# Nanobody design against endoribonuclease YbeY

An aspartate on one strand of the bacterial endoribonuclease YbeY placed a negative charge among the phenylalanines and leucines of this site. All structures and binding outcomes here were computational estimates, and none was measured.

Target sequence: MKININNLQKKITVKPGKIKELILNILKGEKIKGSGYINICFVEDPLIKKFNAKFLKNDSSTDVLAFDLNDAKIGKVLLADIMISTDTALNNAREFNTRPEDELMLYITHGVLHILGYDDRDKAQKKQMRKKELEYVNR

Starting nanobody: EVQLVESGGGLVQTGDSLRLSCAASGSLDGVFSTAWFRQAPGKQRELVARVAVGDVTNYADFAKVRFTISRDTAKQTVYLQMSSLRPEDTAVYYCAVFRPKKSYWGQGTQVTVSS

The predicted pose of the binder on its target:
Amino acid sequence: MKININNLQKKITVKPGKIKELILNILKGEKIKGSGYINICFVEDPLIKKFNAKFLKNDSSTDVLAFDLNDAKIGKVLLADIMISTDTALNNAREFNTRPEDELMLYITHGVLHILGYDDRDKAQKKQMRKKELEYVNR
Amino acid sequence: EVQLVESGGGLVQTGDSLRLSCAASGSLDGVFSTAWFRQAPGKQRELVARVAVGDVTNYADFAKVRFTISRDTAKQTVYLQMSSLRPEDTAVYYCAVFRPKKSYWGQGTQVTVSS
């Protein structure tokens, strides 16, 4: 599994080693095996809001754009892009009195769980997603 | 609706270079990633290279040194520059565009590398 971190912002310190460890722990806990490419891209809000209005309507708490690029034509290779707004992380940290770095780890976990098939469209799905997020973020 | 057309394939000799092009027609707004895949006879389609969101490039191990992916946004065109071609690179090469919940594929262009 290849994990690439592309940091296109300077407002929040990004620690690639911790992020890679988090993602690998999620994949292990969800029993994901095999090869793949996961790209995490940190951007400022104007870019992600322009591109993910549909995602914003599905979740009031995050500006995360997750591309599940798995396709029957490519077999069992996990291919994914996750785009995360650091402006949203800063705003939520301020509003909820949390650390911006902790918000980013939560957004990464949320994005990866979406790629793995979790959803958050109804109350039951939101509760399961939150439970899984807390399981991985607290390690 | 997006249509993708690959070009630039052909028969070449070991050690030769080729440049593949993938032109997109139709409306290609918003966020997407683009990639080149290849498929040899009897094998699964495998990633060669991609331009992920945020203009990050990813390469398969076999392509990392010899191939370069690039993108011309104004022309809606993606390129794959291939150098030091080997018989093992013989395959149909496919261009792909990925958006949330939708993928688009070209018809493919044949690359054949003779010894």

Numbering runs sequentially along each chain, without an antibody scheme. At the start, that aspartate, target D81, formed a salt bridge with binder R50 and a hydrogen bond with binder S33. Binder V53 lay against target F67, D81 and M83.

## 1. F32L

The bottom line on F32L in CDR1 was improved predicted binding. The phenylalanine had only grazed target F67, whereas leucine nestled against target F51, F55 and F67, displacing contacts made by binder V31. A smaller, flexible side chain probably fitted these rings better. This variant became the current lead.

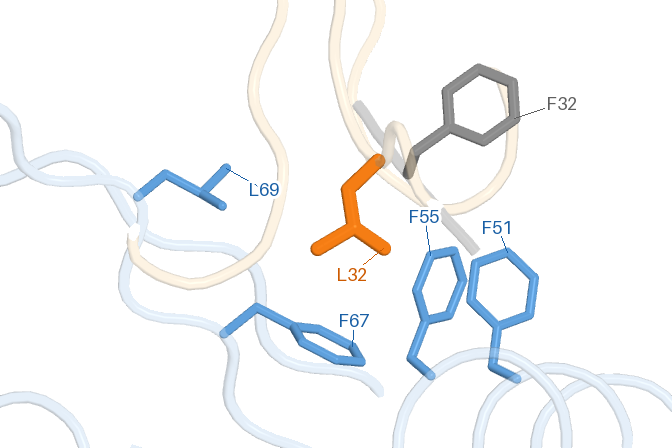
F32L beside target F51, F55 and F67, with the old side chain gray, the new one orange and target residues blue. Each close-up shows one of several predicted models, with close polar atoms joined by dashes; the description keeps to bonds found in a majority of the models.

## 2. G54T

Against YbeY, the G54T variant was a worse predicted binder than the current lead. Threonine, like glycine, only brushed target L8 and C41, while binder R50 and V53 lost hydrogen bonds to target A80 and N39. This CDR2 turn may need glycine's backbone freedom.

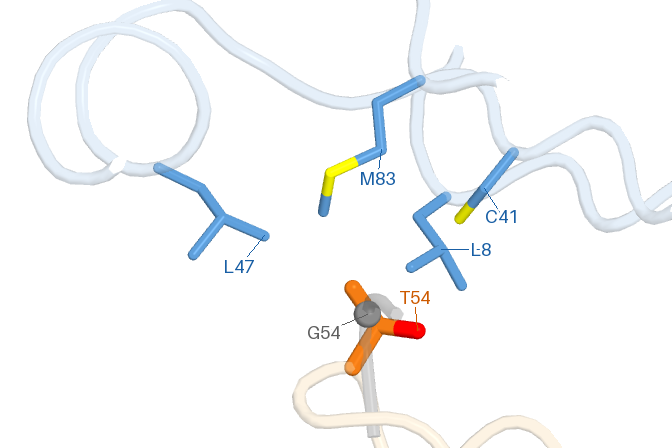
G54T near target L8, C41 and M83.

## 3. G30S and V53I

When G30S and V53I went into the binder, predicted affinity rose. Serine in CDR1 stayed peripheral, though neighbouring D29 gained a backbone hydrogen bond to target K54. The longer isoleucine in CDR2 added target C41 to valine's contacts with F51, D81 and M83, plausibly filling more hydrophobic space. Both replacements were kept, their contributions unseparated.

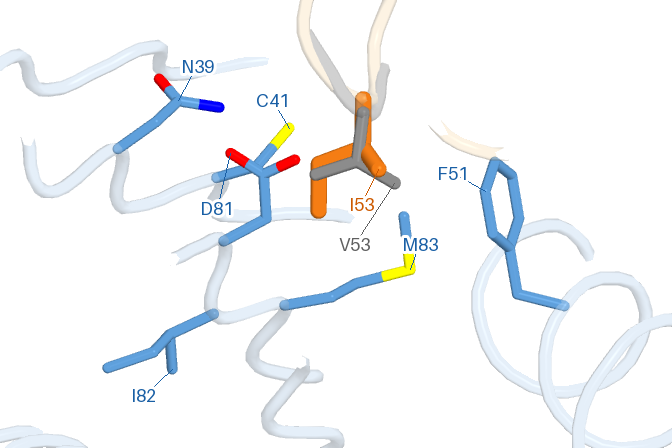
V53I among target C41, F51, D81 and M83.

## 4. R50K and I53D

Carrying R50K and I53D, the binder was predicted to be far weaker than the current lead. It had no reliable pose, so new contacts could not be read. Aspartate would bring a like charge near target D81, and lysine lacks arginine's broad hydrogen-bonding group; either might have hurt.

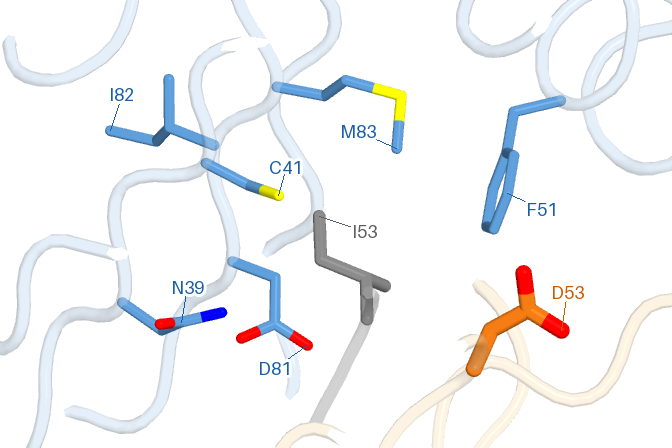
I53D near target C41, F51, D81 and M83, with the variant laid onto the earlier design's pose.

## 5. D29N, S30D and R50A

D29N, S30D and R50A together meant poorer predicted binding. Binder N29 kept the backbone bond to target K54, and binder D30 added a salt bridge to it. Alanine, however, gave up arginine's contact with target L79 and its bridge to D81, a loss that probably outweighed the gain.

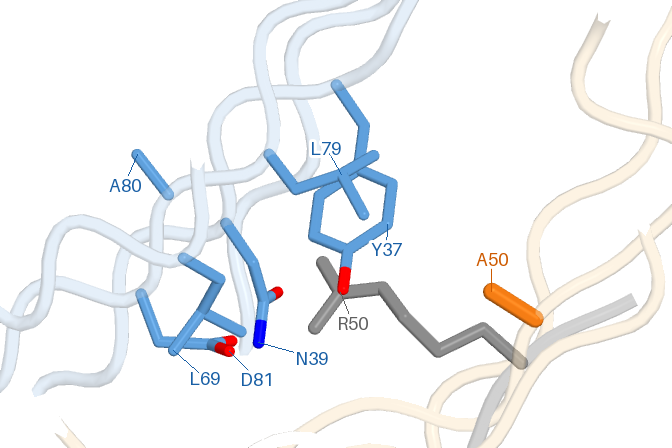
R50A near target Y37, L79 and D81.

## 6. I53Q and N58Y

The variant with I53Q and N58Y was a much worse predicted binder than the current lead. Tyrosine in CDR2 gained hydrogen bonds to target N4 and N39, but of isoleucine's partners, glutamine retained only target F51. A polar amide seemed ill suited to this largely hydrophobic pocket.

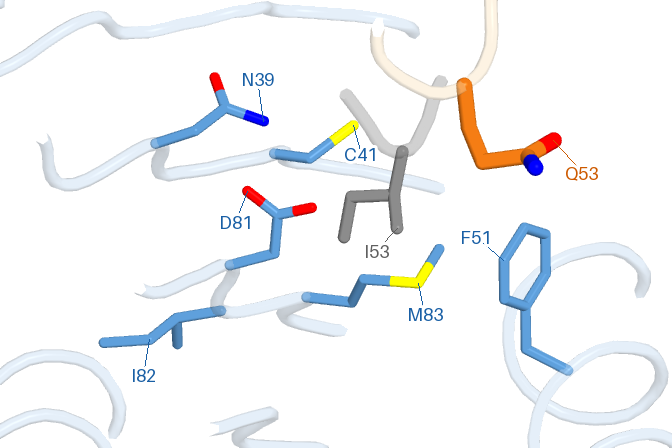
I53Q near target N39, C41, F51 and M83.

## 7. S30L, S33I and Y59L

With S30L, S33I and Y59L introduced, predicted affinity fell sharply. Neither leucine held a lasting target contact. Binder I33 pressed against target F67, L69 and D81, while binder L32 lost target F67 and binder R50 lost target L79. The extra bulk may have crowded these neighbours.

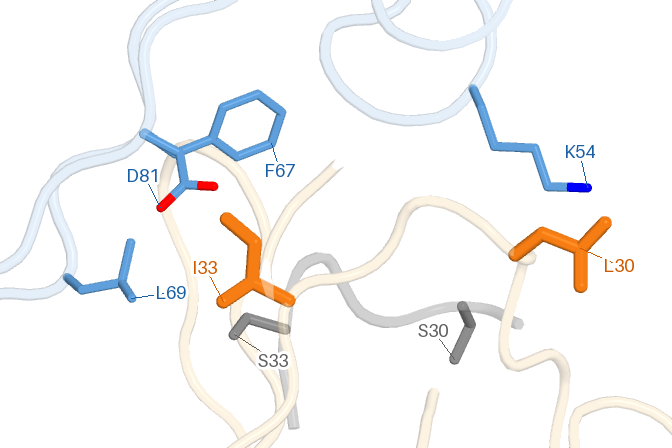
S33I and S30L with target K54, F67, L69 and D81.

## 8. R50T, G54D and Y59L

With R50T, G54D and Y59L, the binder was expected to be far weaker than the current lead, and no dependable pose emerged. It lacked both the arginine that had paired with target D81 and the CDR2 glycine. These were likelier causes than losing binder Y59, which had scarcely reached the target.

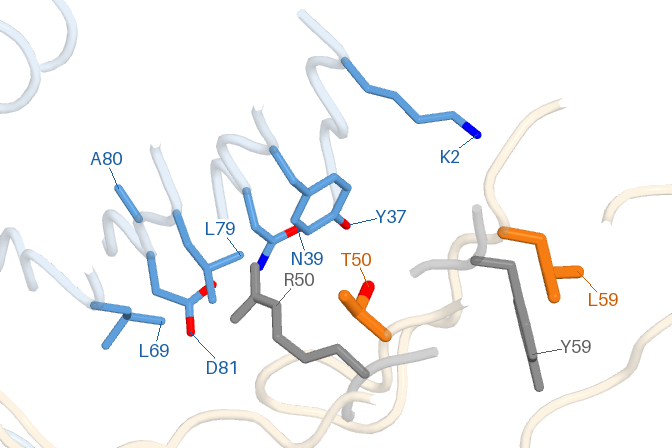
R50T and Y59L with target K2, Y37, L79 and D81.

## 9. V31T, L32Y and V56L

The net result of V31T, L32Y and V56L was poorer predicted binding. Binder position 31 remained marginal. Tyrosine reached target L69 and D81 but lost F51, and leucine in CDR2 spread across target N4, N6 and N39. Binder I53 lost its backbone bond to target N39, suggesting that the larger side chains had unseated the loop.

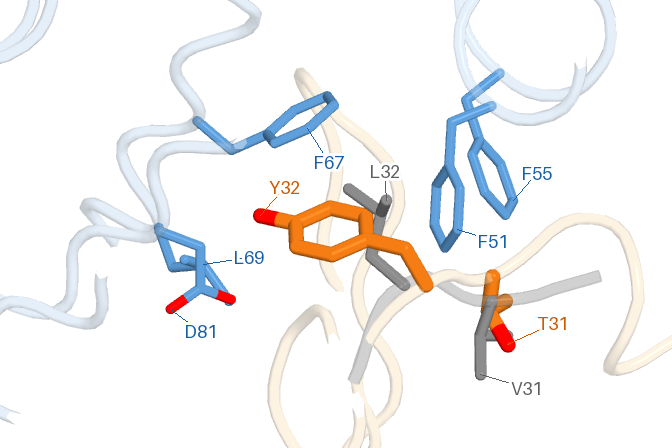
L32Y and V31T with target F51, F55, F67 and L69.

## 10. A52M

For this target, the A52M variant was a worse predicted binder than the current lead. Methionine met target N39 as alanine had, but binder I53 lost its backbone bond there and binder R50 slipped off target L79. This CDR2 position probably had little room for a long side chain.

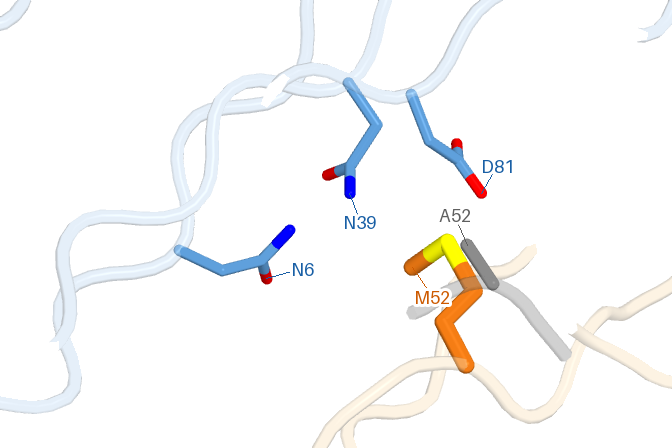
A52M beside target N6, N39 and D81.

## 11. S30Y and I53V

Putting in S30Y and I53V lowered predicted affinity. Tyrosine covered target K50, F51, K54 and F55, but binder L32 lost target F55. Valine made a backbone bond to target N6 without retaining isoleucine's pocket contacts. Added contact along the helix apparently did not compensate.

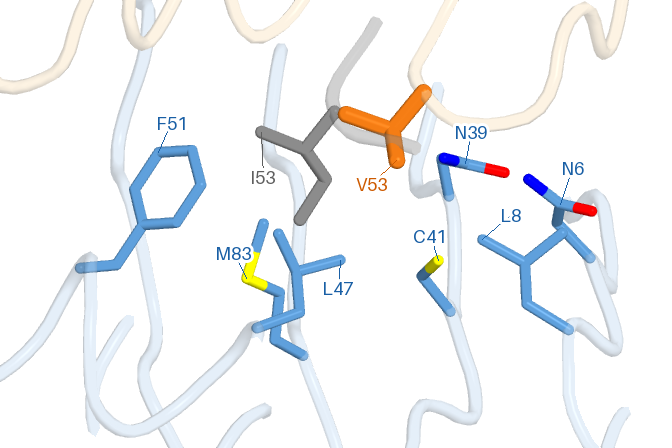
I53V near target N6, C41, F51 and M83.

## 12. V31I, L32H and I53T

Bearing V31I, L32H and I53T, the binder was modelled as much weaker than the current lead. Histidine kept target F51 and F67 but lost F55, and neither binder I31 nor T53 maintained a target contact. Making two hydrophobic anchors more polar was the likely cost.

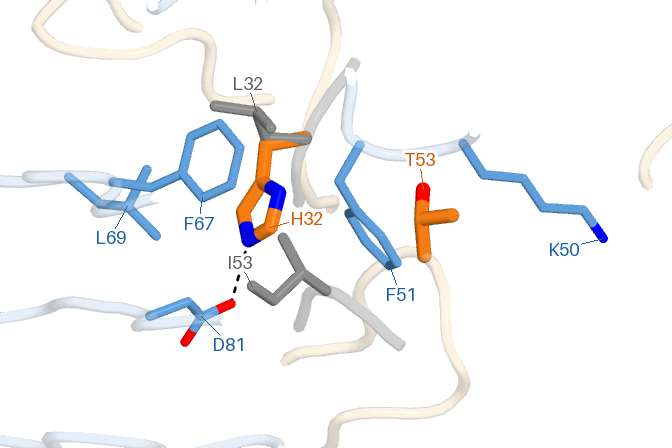
I53T and L32H with target F51, F67 and D81, with the old binder laid onto the new pose.

## 13. L32I, A52S and V56G

Taken together, L32I, A52S and V56G improved predicted binding. Isoleucine kept all three target phenylalanines and added L69 and D81. Serine hydrogen-bonded to target D81, while glycine gave up valine's close contact with target N6. Binder R50 and I53 gained hydrogen bonds to the target strands, suggesting that CDR2 had settled closer. No replacement was tested alone, and all three entered the current lead.

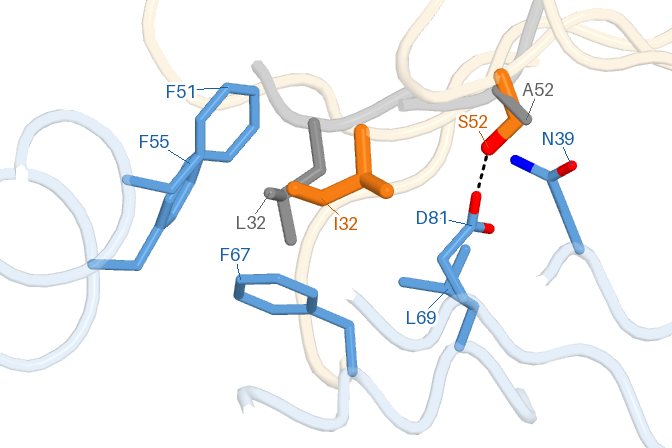
L32I and A52S with target F51, F55, F67, L69 and D81.

## 14. G56K, F98Y and P100S

The variant combining G56K, F98Y and P100S was a far worse predicted binder than the current lead. Lysine rested on target N6. In CDR3, tyrosine kept target L69 but lost I74 and L79, and serine lost proline's contact with target F55. Both added hydroxyls may have suited these nonpolar surfaces poorly.

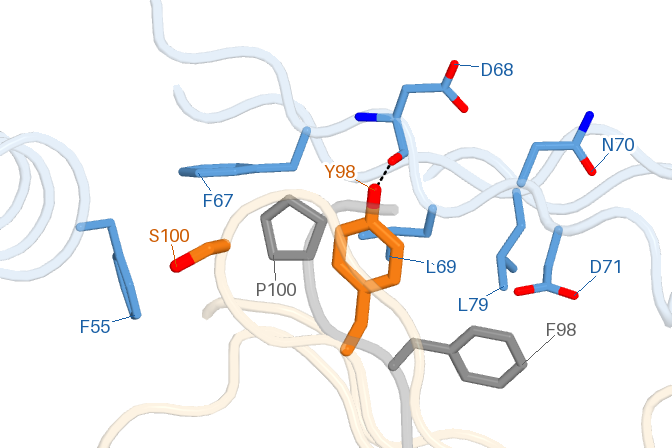
F98Y and P100S with target F55, L69 and L79.

## 15. I32E and T57M

Once I32E and T57M were introduced, predicted affinity dropped steeply. Glutamate formed a salt bridge with target K54 and kept F55, but abandoned F51, F67, L69 and D81. Methionine, like threonine, only skimmed target N4, so charging the hydrophobic anchor was the likelier cause.

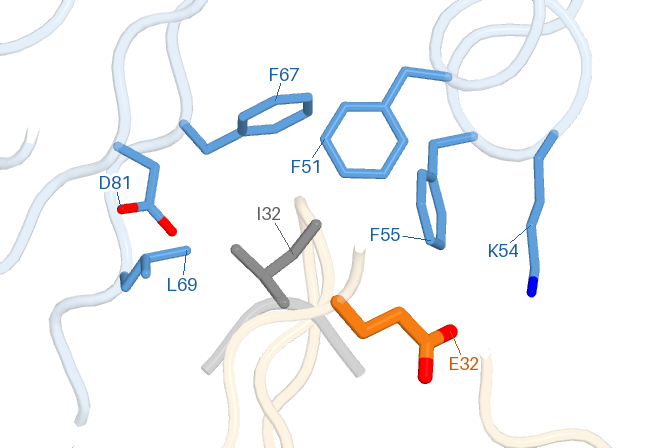
I32E near target F51, K54, F55 and F67.

## 16. K102G

Carrying K102G, the binder was predicted to be about as strong as the current lead. Either residue at this CDR3 position hardly met target D71. Binder K101 lost its salt bridge to target D68, while binder P100 gained contact with target F67. The replacement was not kept.

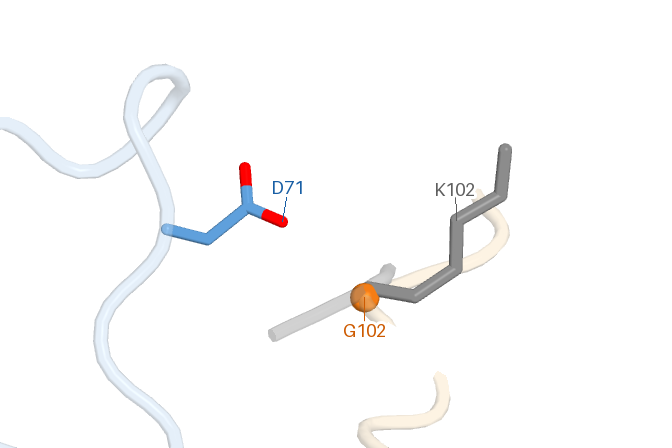
K102G near target D71.

## What the target wants

The best design was variant 13, with far better predicted binding than the start and a confidently modelled interface. It carried G30S, F32I, A52S, V53I and V56G.

Final nanobody: EVQLVESGGGLVQTGDSLRLSCAASGSLDSVISTAWFRQAPGKQRELVARVSIGDGTNYADFAKVRFTISRDTAKQTVYLQMSSLRPEDTAVYYCAVFRPKKSYWGQGTQVTVSS

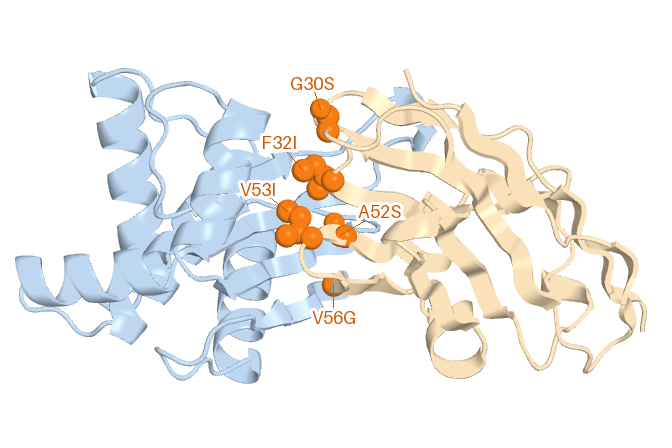
The whole final complex, with the target pale blue, the binder pale orange and side chains differing from the start as orange spheres.

The predictions favored two branched aliphatic anchors on the binder: isoleucine or leucine at 32 against target F51, F55 and F67, and isoleucine at 53 against target C41, F51 and M83. Around target D81 they favored binder R50 for the salt bridge and a small residue at 52, where serine added a hydrogen bond. Glycine at binder 54 probably helped the CDR2 backbone bond to target N6 and N39. Binder F98 and P100 supplied further nonpolar contact, while K102 appeared dispensable.

The predictions argued against polar or charged anchors, replacing binder R50, and adding bulk at binder 52 or 54, though much of this evidence came from combined replacements. New contacts at the rim, including salt bridges to target K54, did not rescue variants that had lost central ones.